The target is a MoaD/ThiS family protein from Cytophagia.

Target sequence: MSIYTVLLFGITRDLLKEKSISLELTEPPTASDLLKHLKSSYPALQNLPSLRLAANHQFPEAEDLILPGMEIALIPPVSGG

Starting binder sequence: SAAEEARARRVARRLMENVVKKMREPEEKAEIRRALAGERPLGGFERLLDLLLRAYDRQQREAREAAQ

Modelled complex:
């Protein structure tokens, strides 16, 4: 089990009332899987039209593995706000 | 806390630095780079992130439309 800390920005902070959230996963997910997991765990995120996952200060490819030491963030689109 | 905000700003700043490298519009690129350097602050990091993402999304839409 490893802990993944996800920083929140913009409307995601307002929706979840947190500046970051933590997840505990048994193995590293892909970027796509992590985003799906977050939307499943926090249904309020499902209404955002173009929510993005950033890792290690970049937008990863969908199949890139996300490791627990990475700096992970959810980035909402401004126009979707 | 102040420490959490400082970390969030560093993460956002580095993301913006990497995204700005992919921008094509020279005036927008230069404006964001000046704000990131602290030469012309545009307010908080949320406002700067907003400006960058608007410009980036516009660029992506224009590239998609040009390919159609």
């Amino acid at each position: 089990m490893s802990i993944y800390t996800v920083l929140l920005f913009g409307i995601t902070r307002d929706l979840l009332k947190e500046k970051s959230i933590s997840l505990e996963l048994t193995e590293p997910p892909t970027a796509s899987d992590l985003l799906k997991h977050l939307k499943s765990s926090y249904p309020a995120l499902q209404n955002l039209p173009s929510l993005r996952l950033a890792a290690n200060h970049q937008f990863p490819e969908a199949e890139d593995l996300i490791l627990p030491g990475m700096e992970i963030a959810l980035i909402p689109p401004v126009s979707g706000g | 806390s102040a420490a959490e905000e400082a970390r969030a700003r560093r993460v956002a700043r580095r993301l913006m630095e990497n995204v700005v490298k992919k921008m094509r519009e020279p005036e927008e690129k230069a404006e964001i780079r000046r704000a990131l350097a602290g030469e012309r602050p545009l307010g908080g990091f949320e406002r700067l992130l907003d400006l960058l993402l608007r410009a980036y999304d516009r660029q992506q839409r224009e590239a998609r439309e040009a390919a159609q």

All structures and outcomes described here are predicted by computation, not measured.

The Leu51→Arg mutant is far superior to the starting binder by the score and becomes the template, the design on which further mutations are made. Neither side chain at this helix 3 position keeps a steady contact with the target. Elsewhere, binder Val11, Leu42 and Glu46 come to rest against target Phe9, while binder Ala12 leaves it, suggesting an indirect effect on how the helices sit.

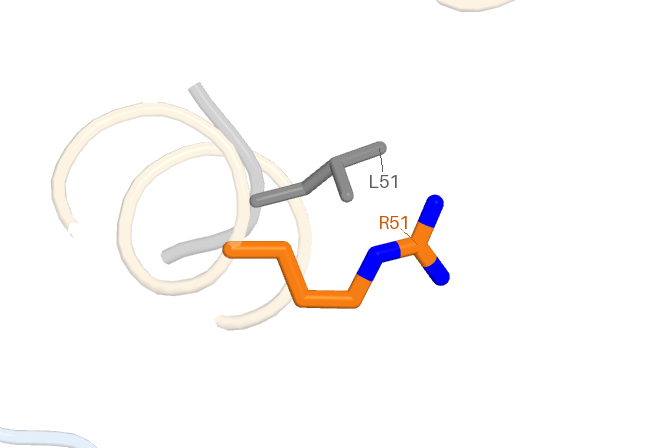
Leu51→Arg, with the old binder laid onto the new pose, the old side chain gray and the new one orange; target residues, blue in close-ups, are too distant to appear here. Dashes in these pictures mark polar contacts in a single prediction; the text goes by what most predictions agree on, which may be fewer bonds.

Arg14→Asp, in helix 1, leaves the score about level and is not kept. Both residues lie against target His57, and aspartate adds a hydrogen bond to it. Neither that bond nor the reversed charge appears to matter much.

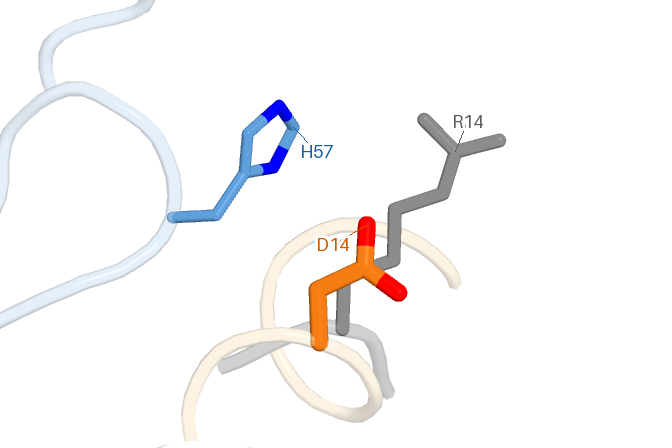
Arg14→Asp beside target His57.

Leu15→Ile is superior by the score and enters the template. In helix 1, leucine touches target Ala54, His57, Gln58, Phe59 and Ile75, of which isoleucine retains Ala54, His57 and Phe59. The β-branched side chain may fit this largely nonpolar patch better, although the contacts alone do not explain the gain.

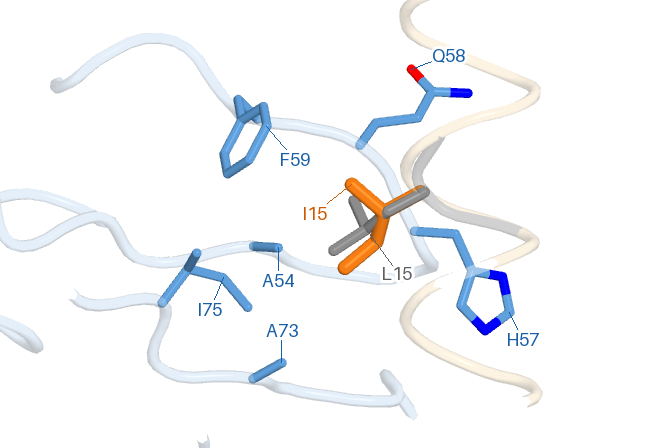
Leu15→Ile among target Ala54, His57, Gln58, Phe59, Ala73 and Ile75.

With Leu49→Lys, the binder is far inferior by the score. The helix 3 leucine rests on target Ile75, whereas the mutant cannot be placed reliably on the target. Burying a charge against an aliphatic side chain is probably costly, and leucine stays.

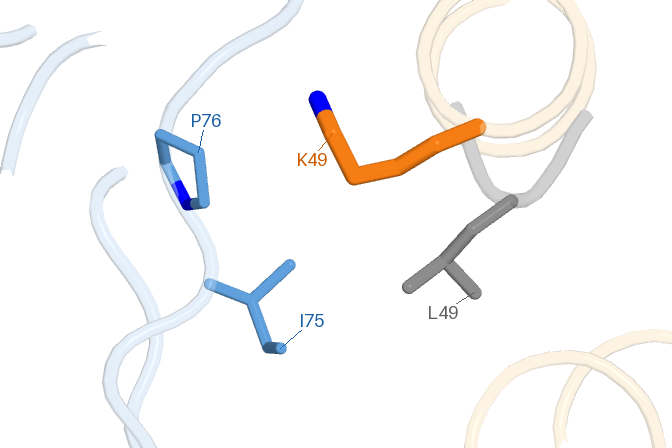
Leu49→Lys near target Ile75 and Pro76.

Combining Arg7→Lys, Ala8→Val and Leu42→Asp gives a greatly inferior score, so the template stands. In helix 1, the salt bridge from Arg7 to target Glu71 fades to a glancing contact, while Val8 still meets target Phe9. In helix 3, positions 42 and 46 lose Phe9, and Glu46 and Asp50 lose hydrogen bonds to the target backbone at Gly10 and Val78, respectively. New packing by binder Ala12 and Arg54 apparently fails to compensate, but no single mutation can be blamed.

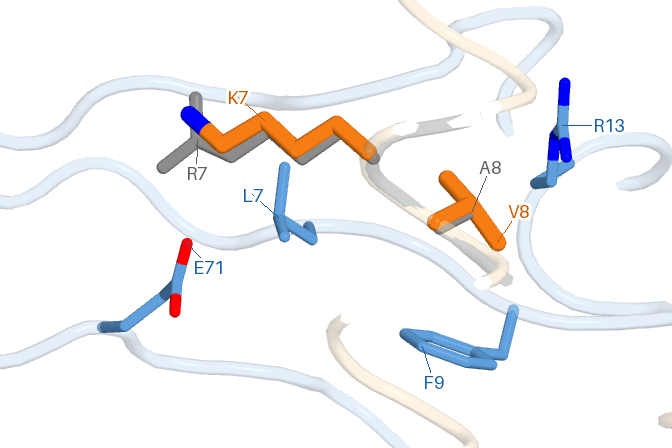
Arg7→Lys and Ala8→Val with target Leu7, Phe9, Arg13 and Glu71.

The mutant carrying Arg10→His and Leu49→Val is far inferior by the score and is set aside. In the template, Arg10 of helix 1 has no stable target partner, while Leu49 meets target Ile75. The mutant yields no trustworthy complex. Valine may be too short to reach Ile75, though a contribution from the histidine cannot be excluded.

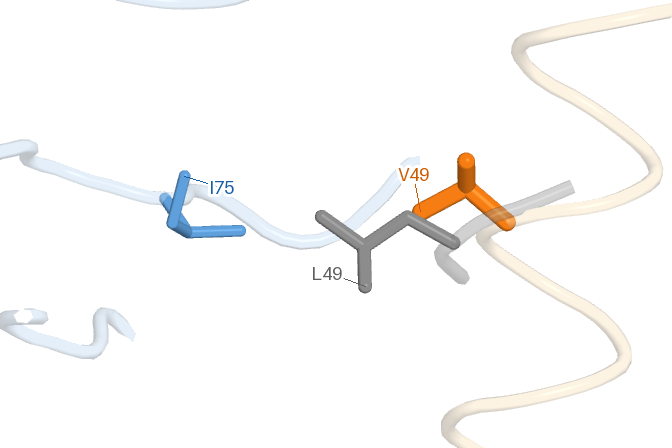
Leu49→Val near target Ile75, with the mutant laid onto the template's pose.

By the score, Val19→Trp is markedly inferior, and valine is retained. This helix 1 residue sits against target Phe59, and with tryptophan the binding arrangement becomes uncertain. The indole ring is plausibly too large for the space that valine fills.

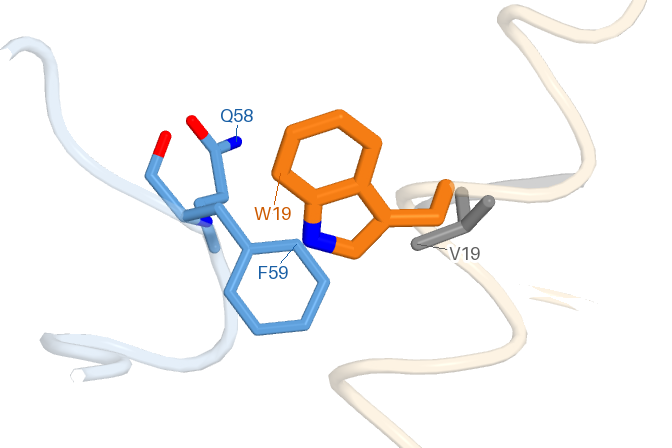
Val19→Trp beside target Gln58 and Phe59.

Leu42→Phe scores as far inferior to the template and is dropped. Unlike leucine, phenylalanine holds no steady contact with target Phe9. Binder Glu46 also leaves that ring, and binder Asp50 loses its hydrogen bond to the backbone of target Val78. Hydrophobicity alone seems insufficient here, perhaps because a rigid ring shifts helix 3.

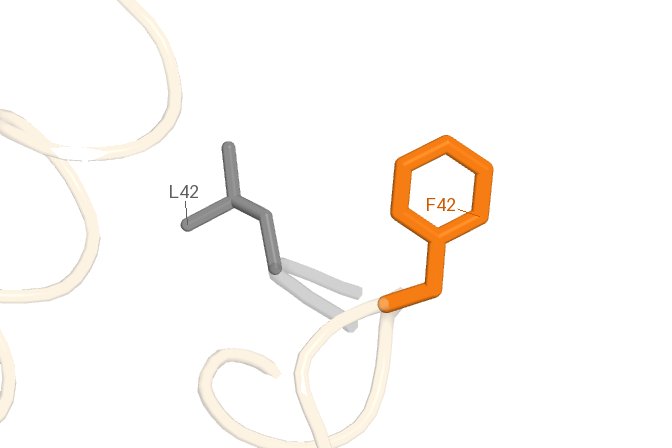
Leu42→Phe, with the old binder laid onto the new pose and no target residue near enough to draw.

Together, Asp50→Ala and Leu53→Gln make the binder greatly inferior by the score, and neither is kept. In helix 3 of the template, Asp50 touches target Val78 and hydrogen-bonds to its backbone, while Leu53 lies against target Arg52 and Phe59. No dependable placement is found for the mutant. Removal of the polar anchor, the nonpolar side chain or both could be responsible.

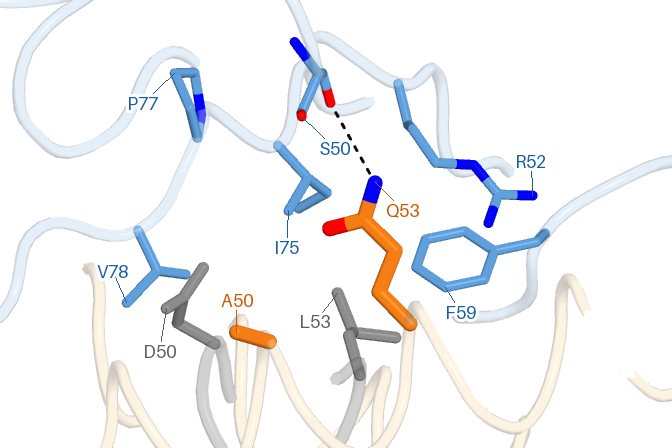
Asp50→Ala and Leu53→Gln with target Ser50, Arg52, Phe59, Ile75, Pro77 and Val78.

The combination of Arg14→Lys, Leu42→Val and Leu53→Lys is inferior by the score, leaving the template unchanged. Binder Lys14 keeps target His57, but binder Val42 loses target Phe9. Binder Lys53 retains the leucine's partners, adds target Ile75 and hydrogen-bonds to target Ser50, and binder Ala12, Lys22 and Arg47 gain contacts too. The lost packing at position 42, or a charge beside target Phe59, may outweigh these additions.

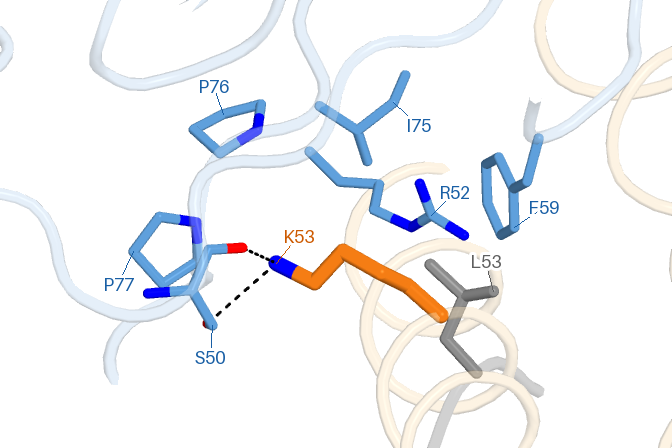
Leu53→Lys among target Ser50, Arg52, Phe59, Ile75, Pro76 and Pro77.

Arg14→Leu, Pro41→Asp and Phe45→Leu jointly give a superior score, and all three pass into the template. Leu14 lies against target His57 as arginine does. Binder positions 41, in a loop, and 45, in helix 3, make no lasting target contact before or after. The contacts do not account for the gain, which cannot be assigned to one mutation.

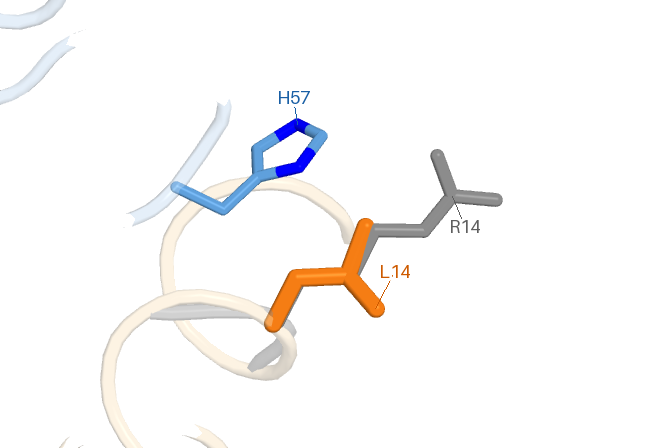
Arg14→Leu beside target His57.

The Glu46→Leu mutant is far inferior by the score and is not adopted. Glutamate touches target Phe9 and hydrogen-bonds to the backbone of target Gly10, whereas leucine only grazes these residues and target Val78. The bond from binder Asp50 to Val78 also disappears, although binder Glu4 gains a salt bridge to target Lys19. The carboxylate probably fastens helix 3 to the target loop in a way that leucine cannot.

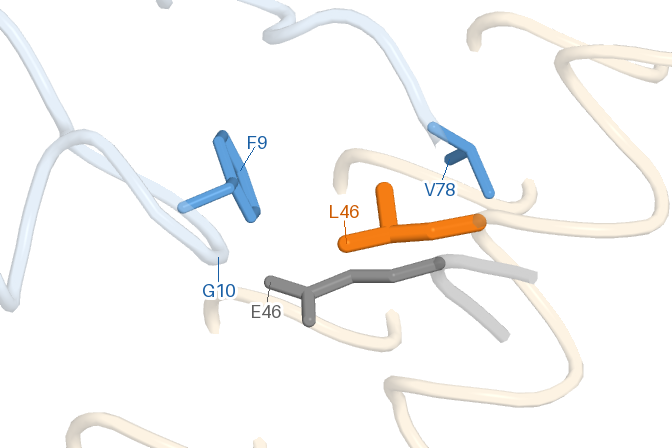
Glu46→Leu near target Phe9, Gly10 and Val78.

On its own, Leu53→Gln proves markedly inferior by the score, so leucine remains. Glutamine still meets target Arg52 and Phe59, and only a contact between binder Ile15 and target Ile75, present in the current template, is lost. A polar amide is likely a poorer cover for the Phe59 ring. This mutation might therefore suffice to explain the result of its earlier pairing with Asp50→Ala.

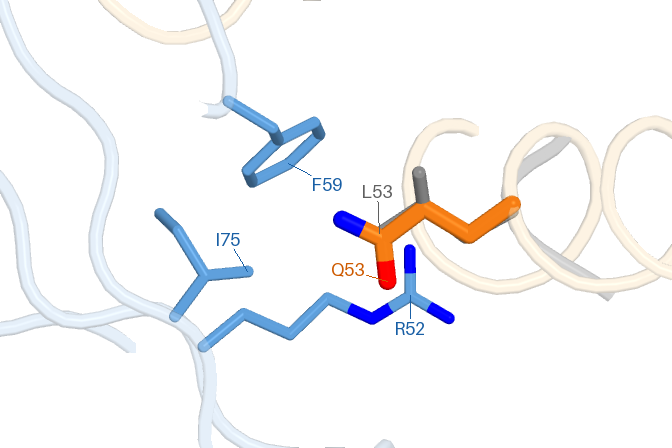
Leu53→Gln with target Arg52, Phe59 and Ile75.

Glu4→Trp, in helix 1, is roughly equivalent by the score and is not carried forward. Tryptophan keeps the contact with target Lys19, hydrogen-bonds to its backbone and reaches target Arg13. Binder Glu5 loses its salt bridges to both, while binder Glu46 pairs with Arg13, and binder Ala12 replaces Ala8 against target Phe9. The gains and losses appear to cancel.

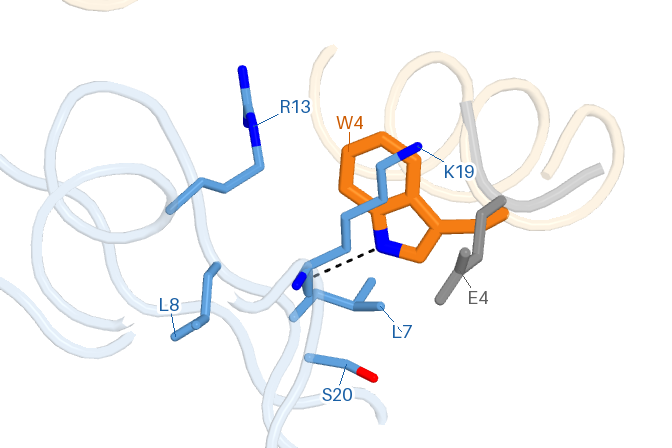
Glu4→Trp with target Leu7, Leu8, Arg13, Lys19 and Ser20.

Pairing Ala12→Leu with Leu36→Val produces a mutant that is superior by the score and becomes the template. In helix 1, alanine only brushes target Phe9, whereas leucine settles against it. Position 36, in helix 2, has no steady target partner in either form. Binder Glu4 and Ile15 lose contact with target Lys19 and Ile75, respectively. Fuller burial of Phe9 is a plausible cause, but the two mutations are not tested separately.

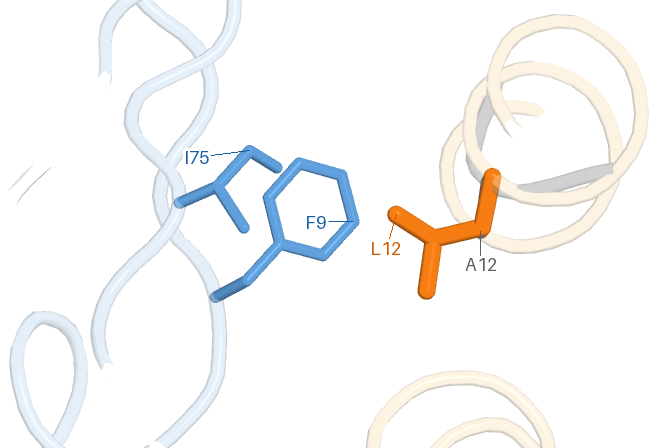
Ala12→Leu beside target Phe9 and Ile75.

With Arg10→Glu, Leu12→Phe and Glu46→Gln, the score is far inferior and the template is retained. Binder Arg10 by now forms a salt bridge with target Glu71, which glutamate cannot replace. Binder Phe12 keeps target Phe9 and adds target Ile75, while position 46 trades its bond to target Gly10 for contact with target Val78. Among other shifts, binder Val11 leaves target Leu7 and Glu71, and target Lys19 switches its salt bridge from binder Glu5 to Glu4. Lost polar anchors and crowding by the new ring are both possible causes.

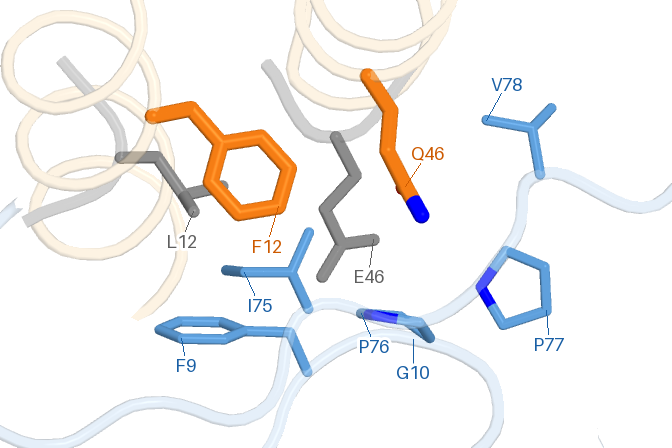
Leu12→Phe and Glu46→Gln with target Phe9, Gly10, Ile75, Pro76, Pro77 and Val78.

Leu14→Lys is on a par with the template by the score, and leucine stays. Both side chains rest on target His57. This tolerance suggests that the earlier gain involving Arg14→Leu may owe more to its accompanying mutations.

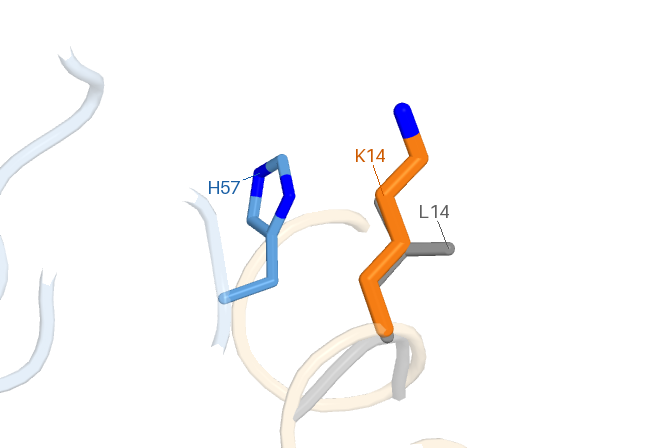
Leu14→Lys beside target His57.

The best design of the series carries Ala12→Leu, Arg14→Leu, Leu15→Ile, Leu36→Val, Pro41→Asp, Phe45→Leu and Leu51→Arg. It is far superior to the starting binder by the score, and its interface is predicted with confidence.

Final binder sequence: SAAEEARARRVLRLIMENVVKKMREPEEKAEIRRAVAGERDLGGLERLLDRLLRAYDRQQREAREAAQ

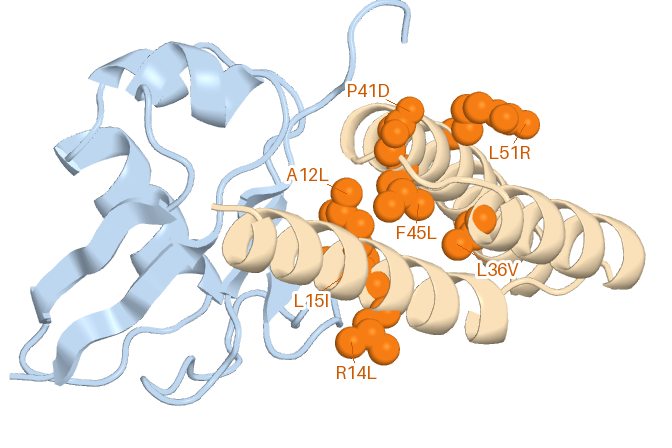
The whole final complex, with the target pale blue, the binder pale orange and side chains that differ from the start as orange spheres.

Against this target, the predictions favor aliphatic side chains of moderate size on binder helices 1 and 3. Binder Val11, Leu12 and Leu42 join Ala8 around target Phe9. Binder Ile15, Val19 and Leu53 cover target Phe59, and binder Leu49 meets target Ile75.

The favored design surrounds this packing with polar anchors. Binder Glu46 bonds to the target backbone at Gly10, binder Asp50 and Arg54 at Val78, and binder Asn18 at His57. Salt bridges join binder Glu5 to target Arg13 and Lys19, binder Arg7 and Arg10 to target Glu71, and binder Asp57 to target Arg52. Of these anchors, only Glu46 is tested alone. Within the binder, position 14 tolerates varied chemistry, and arginine is strongly preferred to leucine at 51 despite lacking a steady target contact.

The predictions disfavor large aromatic rings at binder positions 19 and 42, lysine at 49, a polar replacement for Leu53 and a nonpolar one for Glu46. Extra contacts do not by themselves improve predicted binding, particularly when established ones are given up.